Designing a minibinder against a beta-ketoacyl synthase domain protein

An aspartate carries its negative charge on a target helix otherwise lined with leucine, tyrosine and alanine, and the starting binder meets it with a lysine. The target is a beta-ketoacyl synthase N-terminal domain-containing protein from Gammaproteobacteria, and the sequence here may cover just one domain. The binder is a helical protein of 73 residues.

Target sequence: MFSVVQHYELTLDANSTDKMLKQQLKQQLPRMPRRMDRLALLTLLLALPFRGQLASRCGIYLAADYPSLANMYALLDTVIVQQQLPKPFEFVNSVSNAASFYAAQMLNLDGPNVFIGAGSEPWQPLAELAYADLHCDIVPEALLIRCLQGNNQLSGQAVHLRPGHWQPKNWQFSDFATAAR

Starting binder: SFLEYYDLDNPEDVQALKVDAQLSAMSGNAEMLKLMIDYIKSKLDNGEVKDKKMRKIFKKVVKVKEKKYKELQ

A model of the two together, with the target as the first chain:
């Protein structure tokens, strides 16, 4: 299914402010978008280690917390009620893509740009989406990002994938991290 | 596991897998999965999914998720 090129993870104190995140980004980027929310800042911090290593058509697949049944029903109504049904990637992009858009811009990527709302188990859905695009040759590579904003921690995980023969056992981040060369 | 239900050489199955994966990311437990299945089935039964292609996709996704839900019981 995959070849795992690299992984990255980040854990920050929950006291980390948006100013602190912006300052860390400024040390690595000569120019930054001015209006980035906390999700966008964390997403960009997780994407930067891969700068210069990704094909331009690399897809970005971002998962972040999707906290409620109301958000689930709202997404389903948007998809179901549309007279002109979007392609699966198009309707996923209609949820929210500001964070992944900033990451794609800073890394000079023009491939698919997908945001999903996710609960506690995002890695299997992320990897399934990426595999479908890798298998169908829609993308040559995929960058998978999970953002987690907890009470005591601000954290995230990222994985760079290519087509290959490796399969995850449990479909958890630890499987991908162990498989990275 | 998803390759058991989806043939990626079939374009409709590729689209169904992508919908299934996105809905799985939103469902946090078996109760939410059941509520999501029931909601989609209601919309199919009520004729609210008008596009023929999307009806096929949602019918496939519901069928797969019902099998997964039964396995959790």
């Amino acid at each position: 299914m995959f070849s795992v090129v690299q992984h990255y993870e980040l854990t920050l104190d929950a006291n980390s402010t948006d100013k602190m995140l912006k300052q860390q980004l400024k040390q690595q980027l000569p120019r930054m978008p001015r209006r980035m929310d906390r999700l966008a800042l964390l997403t960009l911090l997780l994407a930067l280690p891969f700068r210069g290593q990704l094909a331009s058509r690399c897809g970005i697949y971002l998962a972040a917390d999707y906290p409620s049944l109301a958000n689930m029903y709202a997404l389903l109504d948007t998809v179901i009620v549309q007279q002109q049904l979007p392609k699966p990637f198009e309707f996923v992009n209609s949820v929210s893509n500001a964070a992944s858009f900033y990451a794609a811009q800073m890394l000079n990527l023009d491939g698919p740009n997908v945001f999903i709302g996710a609960g506690s188990e995002p890695w299997q859905p992320l990897a399934e989406l990426a595999y479908a695009d890798l298998h169908c040759d829609i993308v040559p590579e995929a960058l998978l990002i999970r953002c987690l904003q907890g009470n005591n921690q601000l954290s995230g995980q990222a994985v760079h994938l290519r087509p290959g023969h490796w399969q995850p056992k449990n479909w958890q981040f630890s499987d991908f991290a162990t498989a990275a060369r | 596991s998803f390759l058991e239900y989806y043939d990626l050489d079939n374009p409709e199955d590729v689209q169904a897998l992508k919908v299934d994966a996105q809905l799985s990311a939103m469902s946090g437990n078996a109760e939410m999965l059941k509520l999501m299945i029931d909601y989609i089935k209601s919309k199919l039964d009520n004729g609210e999914v008008k596009d023929k292609k999307m009806r096929k996709i949602f019918k496939k996704v519901v069928k797969v998720k019902e099998k997964k839900y039964k396995e959790l019981q």

All structures and outcomes here come from computation, not from experiments. Each trial mutates the parent sequence, meaning the leading design at that point, and is judged against it.

Trial 1. F2L and A21S together leave predicted affinity about the same. In the binder's opening loop, Phe2 rests against target Glu128, and leucine keeps that contact while adding a backbone hydrogen bond. On the first helix, Ser21 stays beside target Leu129, as alanine does, and also reaches Pro125. Binder Leu3 picks up target Met1 and Trp171, and binder Ser24 meets Pro125. The extra contacts bring no clear benefit, so the parent sequence stays.

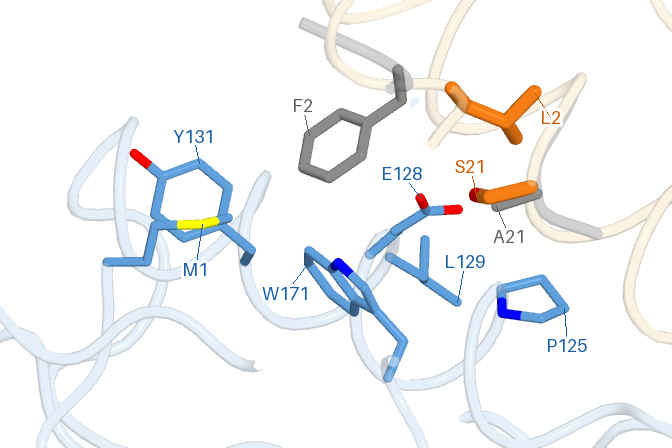
F2L and A21S near target Pro125, Glu128 and Leu129, with old side chains in gray, new ones in orange and target residues in blue. Each close-up shows one of several predicted models, with close polar atoms joined by dashes; only those that persist from model to model count as bonds in the text.

Trial 2. L3M with D51P is expected to have little effect on affinity. Methionine lies against target Tyr131 just as leucine does, a plausible exchange of one hydrophobic side chain for another. Position 51, in the loop before the binder's third helix, has no lasting contact with the target as either aspartate or proline. Neither mutation is kept.

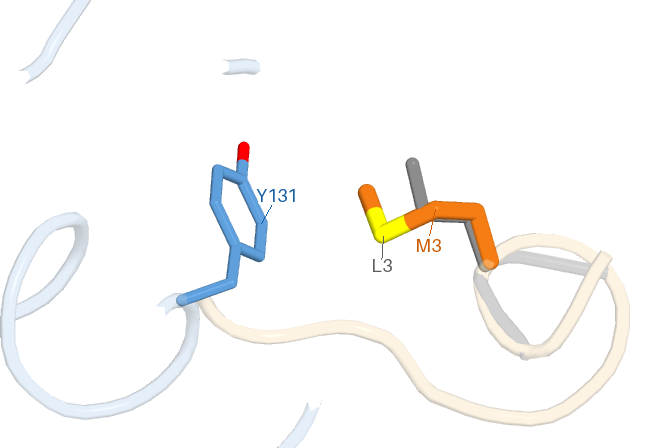
L3M beside target Tyr131.

Trial 3. A25R is expected to reduce affinity. Binder Ala25, on the first helix, only grazes target Gly117, Ala118 and Gly119, and with arginine there the complex can no longer be modelled with confidence. Glycine and alanine leave the target's backbone close to the surface, so a long, charged side chain probably has nowhere to go. Alanine stays.

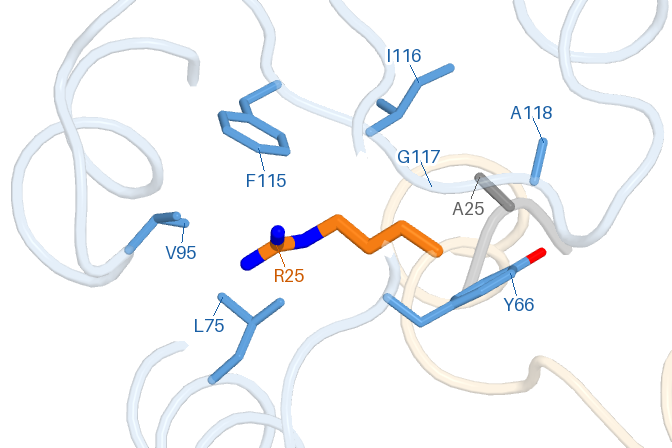
A25R with target Ile116, Gly117 and Ala118 among the surrounding residues.

Trial 4. With A25K and M32K, predicted affinity decreases. The binder's placement becomes uncertain. Lysine brings length and positive charge to position 25, much as arginine does, while the second mutation puts a charge where Met32, on the second helix, touches target Leu69. The previous trial makes position 25 a likely culprit, though Lys32 may contribute. Both mutations are dropped.

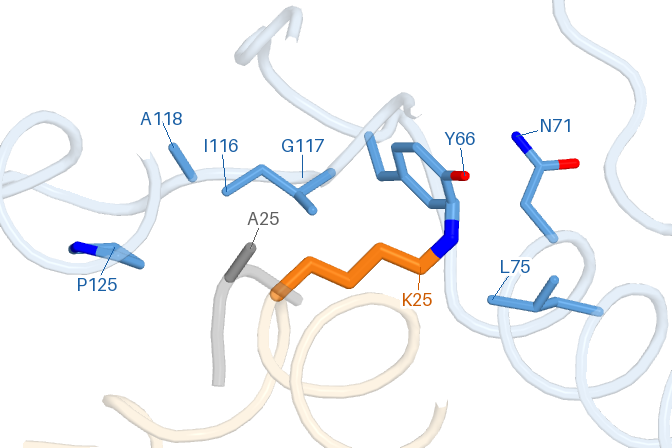
A25K near target Tyr66, Ile116, Gly117 and Ala118.

Trial 5. The K18L and Y39L variant is expected to be a much weaker binder. In the parent sequence, Lys18 lies along target Leu129 and forms the salt bridge with Asp133. Binder Tyr39, on the second helix, covers target Tyr73, Leu76, Asp77 and Ile80 and makes a hydrogen bond to Asp77. Leucine can supply neither polar interaction, and no reliable complex emerges. The two losses cannot be weighed separately, and the variant is discarded.

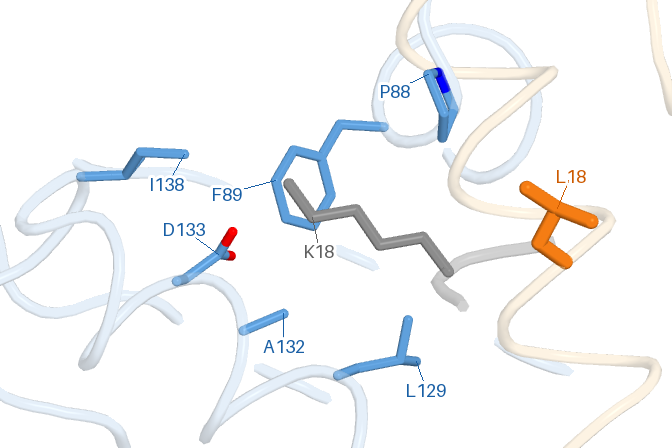
K18L near target Leu129, Ala132 and Asp133, with the variant laid onto the earlier design's pose.

Trial 6. A21G and M26L make no appreciable difference to predicted affinity. Both sit on the first helix. Ala21 leans on target Leu129, whereas glycine only brushes Leu129 and Ile116. Met26 contacts target Tyr66 and Met72, whereas leucine keeps just a faint touch on Tyr66. These thinner contacts do not explain why the prediction holds steady. The parent sequence is unchanged.

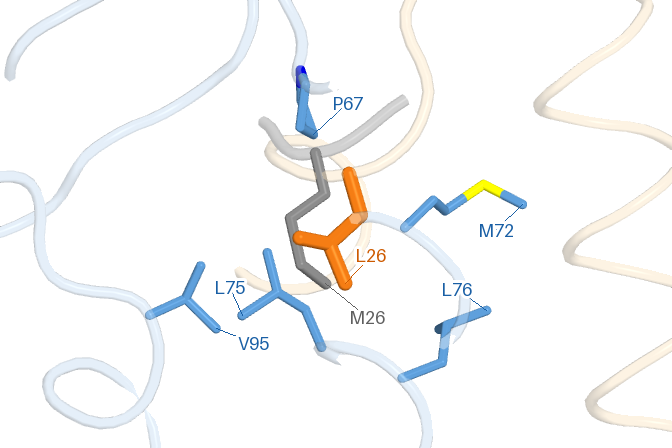
M26L near target Met72, Leu75 and Leu76, with the old binder laid onto the new pose.

Trial 7. Predicted affinity decreases with L17I. Binder Leu17 has only a marginal contact with target Ala132, yet the isoleucine variant cannot be placed reliably on the target. So slight a contact hardly accounts for this. Isoleucine branches next to the backbone and suits helices less well than leucine, so it may disturb the binder's first helix. Leucine is retained.

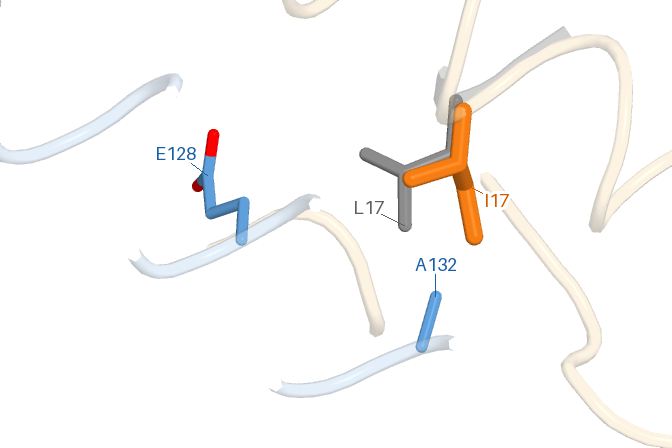
L17I beside target Glu128 and Ala132.

Trial 8. S27M combined with F58H is expected to enhance affinity. Ser27, in the loop after the binder's first helix, has no consistent partner, but Met27 makes a backbone hydrogen bond to target Tyr66. On the third helix, Phe58 contacts target Val79 and Ile80. Histidine gives up Val79, keeps Ile80 and adds a hydrogen bond to its backbone, which a phenyl ring cannot do. Elsewhere, binder Phe2 gains target Leu129, Val14 gains Pro88, and Lys18 trades Leu129 for Pro86. Either mutation could drive the gain, and both enter the parent sequence.

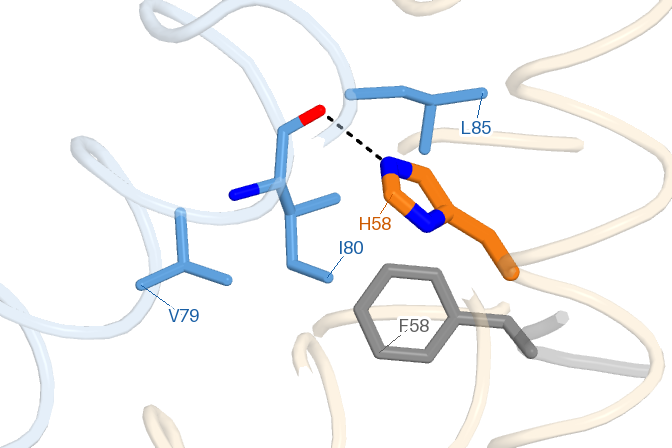
F58H next to target Val79, Ile80 and Leu85.

Trial 9. L3M paired with M36W is expected to reduce affinity sharply. Binder Leu3 now touches target Glu128 and Tyr131, while Met36, on the second helix, nestles against target Met72 and Leu76. The variant yields no trustworthy arrangement of the two chains. Since L3M appears harmless in trial 2, albeit in an earlier parent sequence, suspicion falls on the tryptophan, whose rigid rings may not fit where methionine bends into place. Neither is carried forward.

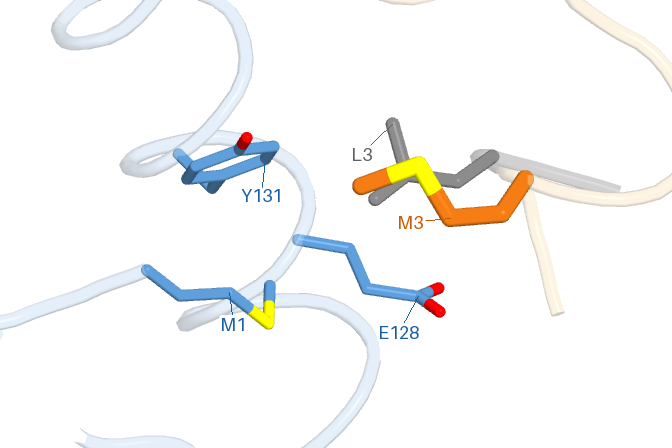
L3M near target Met1, Glu128 and Tyr131.

Trial 10. L8W alone gives what is expected to be a far weaker binder. Leu8, in the binder's opening loop, sits against target Tyr131, Ala132 and His135. Tryptophan keeps Tyr131 and His135 but loses Ala132. More distant contacts also vanish: binder Phe2 leaves target Leu129, Lys18 leaves Pro86, and Ser24 leaves Ile116. The larger side chain seems to nudge the binder out of position, and leucine stays.

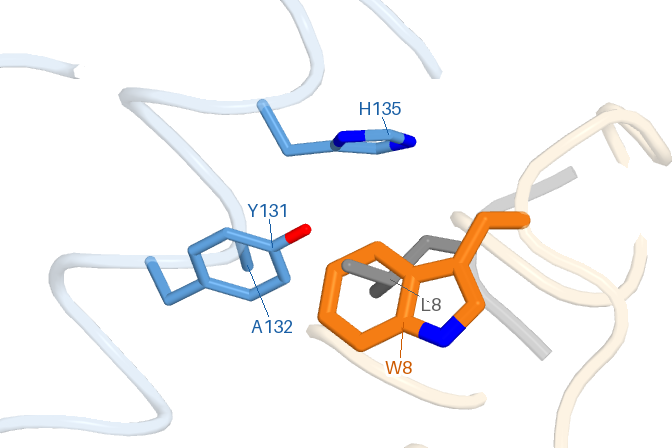
L8W against target Tyr131, Ala132 and His135.

Trial 11. With F2L and V19I, predicted affinity increases greatly. Binder Leu2 keeps phenylalanine's contact and backbone hydrogen bond with target Glu128, but lets go of Pro125 and Leu129. On the first helix, Val19 touches target Pro86, while the larger isoleucine meets Val79 instead. Around them, binder Lys18 returns from Pro86 to Leu129, Gln15 moves its hydrogen bond from the backbone of Pro86 to that of Lys87, and Leu3 exchanges Glu128 for Trp171. The first helix appears to settle differently. The neutral result for F2L in trial 1 points toward V19I, but the partner mutation and parent sequence differ, so the credit remains shared. Both are adopted.

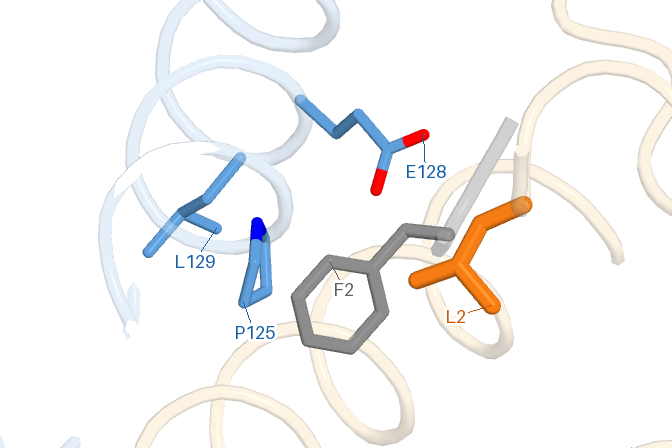
F2L near target Pro125, Glu128 and Leu129.

Trial 12. D9Q is expected to make a stronger binder. Asp9, in the opening loop, only skims target His135. Glutamine makes no persistent target contact, and binder Leu8 loses its contact with Ala132, so the contacts offer no explanation. One possibility is that removing a negative charge helps near a target helix bearing Glu128 and Asp133. Gln9 joins the parent sequence.

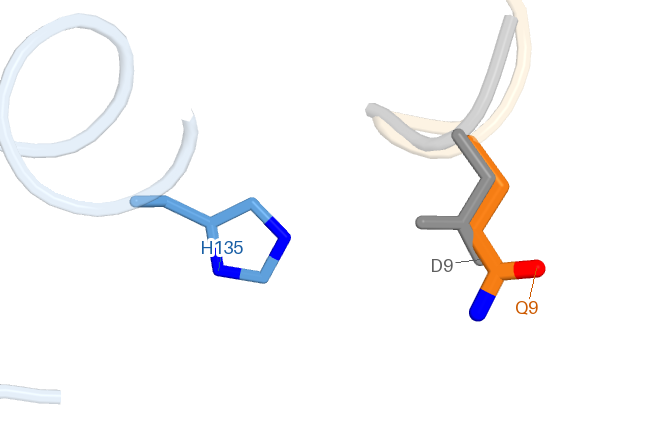
D9Q near target His135.

Trial 13. Predicted affinity decreases steeply with M26S and I57Y. By now binder Met26 is surrounded by target Asn71, Met72, Leu75, Ile116 and Gly117, while Ile57, on the third helix, is only just in reach of target Pro86. The variant has no dependable binding geometry. Small, polar serine would probably leave methionine's space empty in a way that leucine, tolerated in trial 6, would not. The bulky tyrosine could also interfere, and both mutations are set aside.

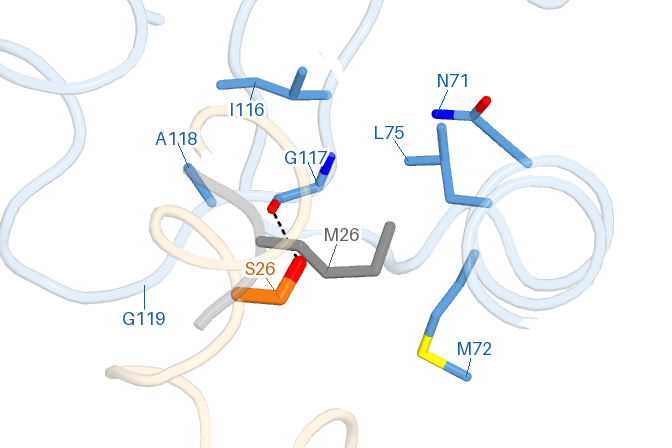
M26S among target Asn71, Met72, Leu75, Ile116 and Gly117.

Trial 14. K18W together with M54Y is expected to reduce affinity substantially. Binder Lys18 now makes hydrogen bonds to the backbone of target Pro88 and Glu90, runs past Val92, Leu129 and Ala132, and pairs with Asp133. Tryptophan has neither the charge nor the slender shape for this role. On the third helix, tyrosine replaces the flexible Met54, which fits against target Gln83, Leu85 and Pro86. Either change could explain why the modelled complex becomes unreliable, and neither is kept.

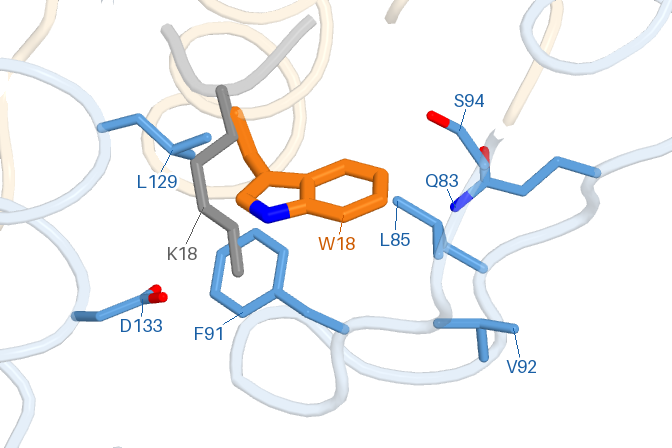
K18W near target Val92, Leu129 and Asp133.

Trial 15. The variant carrying V14L and K18E is expected to be a much weaker binder. Its position on the target is left unresolved. Val14, on the first helix, fits against target Pro88 and Cys136, where leucine might be too long. Glutamate at position 18 would face the like charge of Asp133 and could not donate hydrogen bonds to the target's backbone. Every variant lacking Lys18 fares very poorly, which suggests the lysine matters, although each also carries a second mutation. The parent sequence stands.

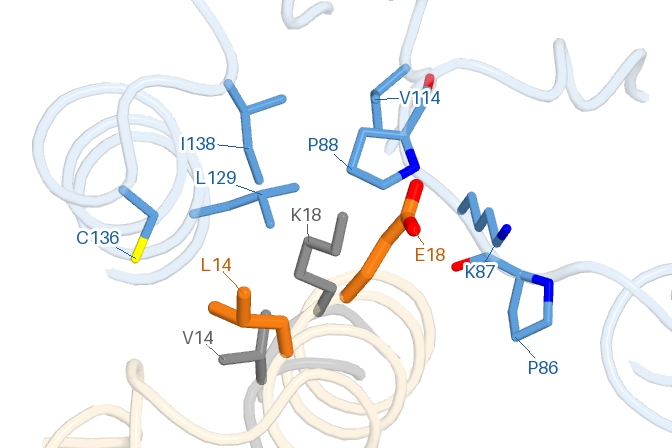
K18E and V14L near target Pro88, Leu129 and Cys136.

Trial 16. K43M and E48G bring a large decrease in predicted affinity. Lys43, on the binder's second helix, lies across target Ile80 and Val81, and Glu48, in the following loop, makes a backbone hydrogen bond to target Gln84. Methionine ought to suit those hydrophobic neighbours, and glycine still has a backbone to bond with, so the contacts do not readily explain why the complex becomes uncertain. Glycine may loosen the loop, or the lost charges may help hold the binder's shape. Neither mutation is retained.

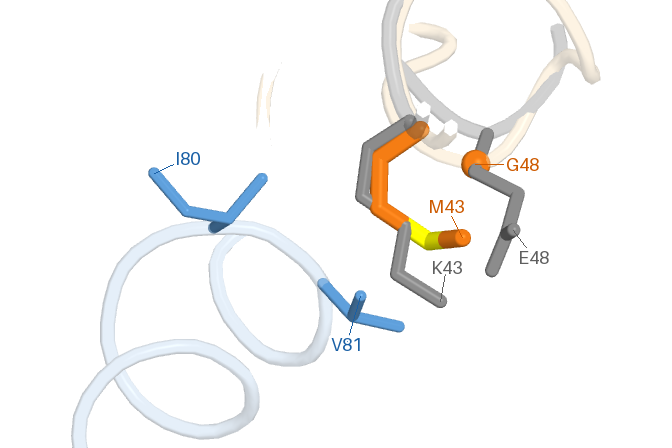
K43M and E48G, shown with target Ile80 and Val81.

The best design overall is the one from trial 12, carrying F2L, D9Q, V19I, S27M and F58H. It is expected to be a much stronger binder than the starting design, and its interface is modelled with confidence.

Final binder: SLLEYYDLQNPEDVQALKIDAQLSAMMGNAEMLKLMIDYIKSKLDNGEVKDKKMRKIHKKVVKVKEKKYKELQ

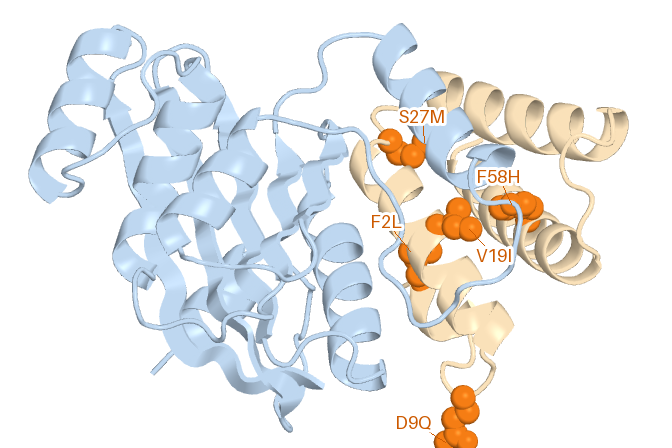
The whole final complex, with the target in pale blue, the binder in pale orange and the side chains that differ from the start as orange spheres.

The predictions favor a binder whose first helix carries much of the interface. They favor lysine at position 18, reaching target Asp133 and the backbone of Pro88 and Glu90, with Val14 against Pro88 and Cys136 and Gln15 bonded to the backbone of Lys87. Further along, the preferred design has isoleucine at 19 against target Val79, a small alanine at 25 beside Gly119, and a sizeable hydrophobic residue at 26 near Met72, Leu75 and Ile116.

On either side, the predictions favor mostly hydrophobic cover. Binder leucines 2, 3 and 8 line target Glu128, Tyr131 and His135, with neutral glutamine preferred to aspartate at 9. Binder Met36, Tyr39, Lys43 and His58 lie along the target helix from Met72 to Val81, and Met54 rests on the loop beyond it. Met27 is also part of the favored design, although neither its hydrogen bond nor that of His58 persists in the final model.

The clearest things to avoid, each tested alone, are arginine at 25, isoleucine at 17 and tryptophan at 8. With less certainty, because the mutations come in pairs, the predictions also disfavor replacing Lys18 or Tyr39, shrinking Met26 to serine, putting aromatic rings at 36 or 54, and changing Lys43 and Glu48 together.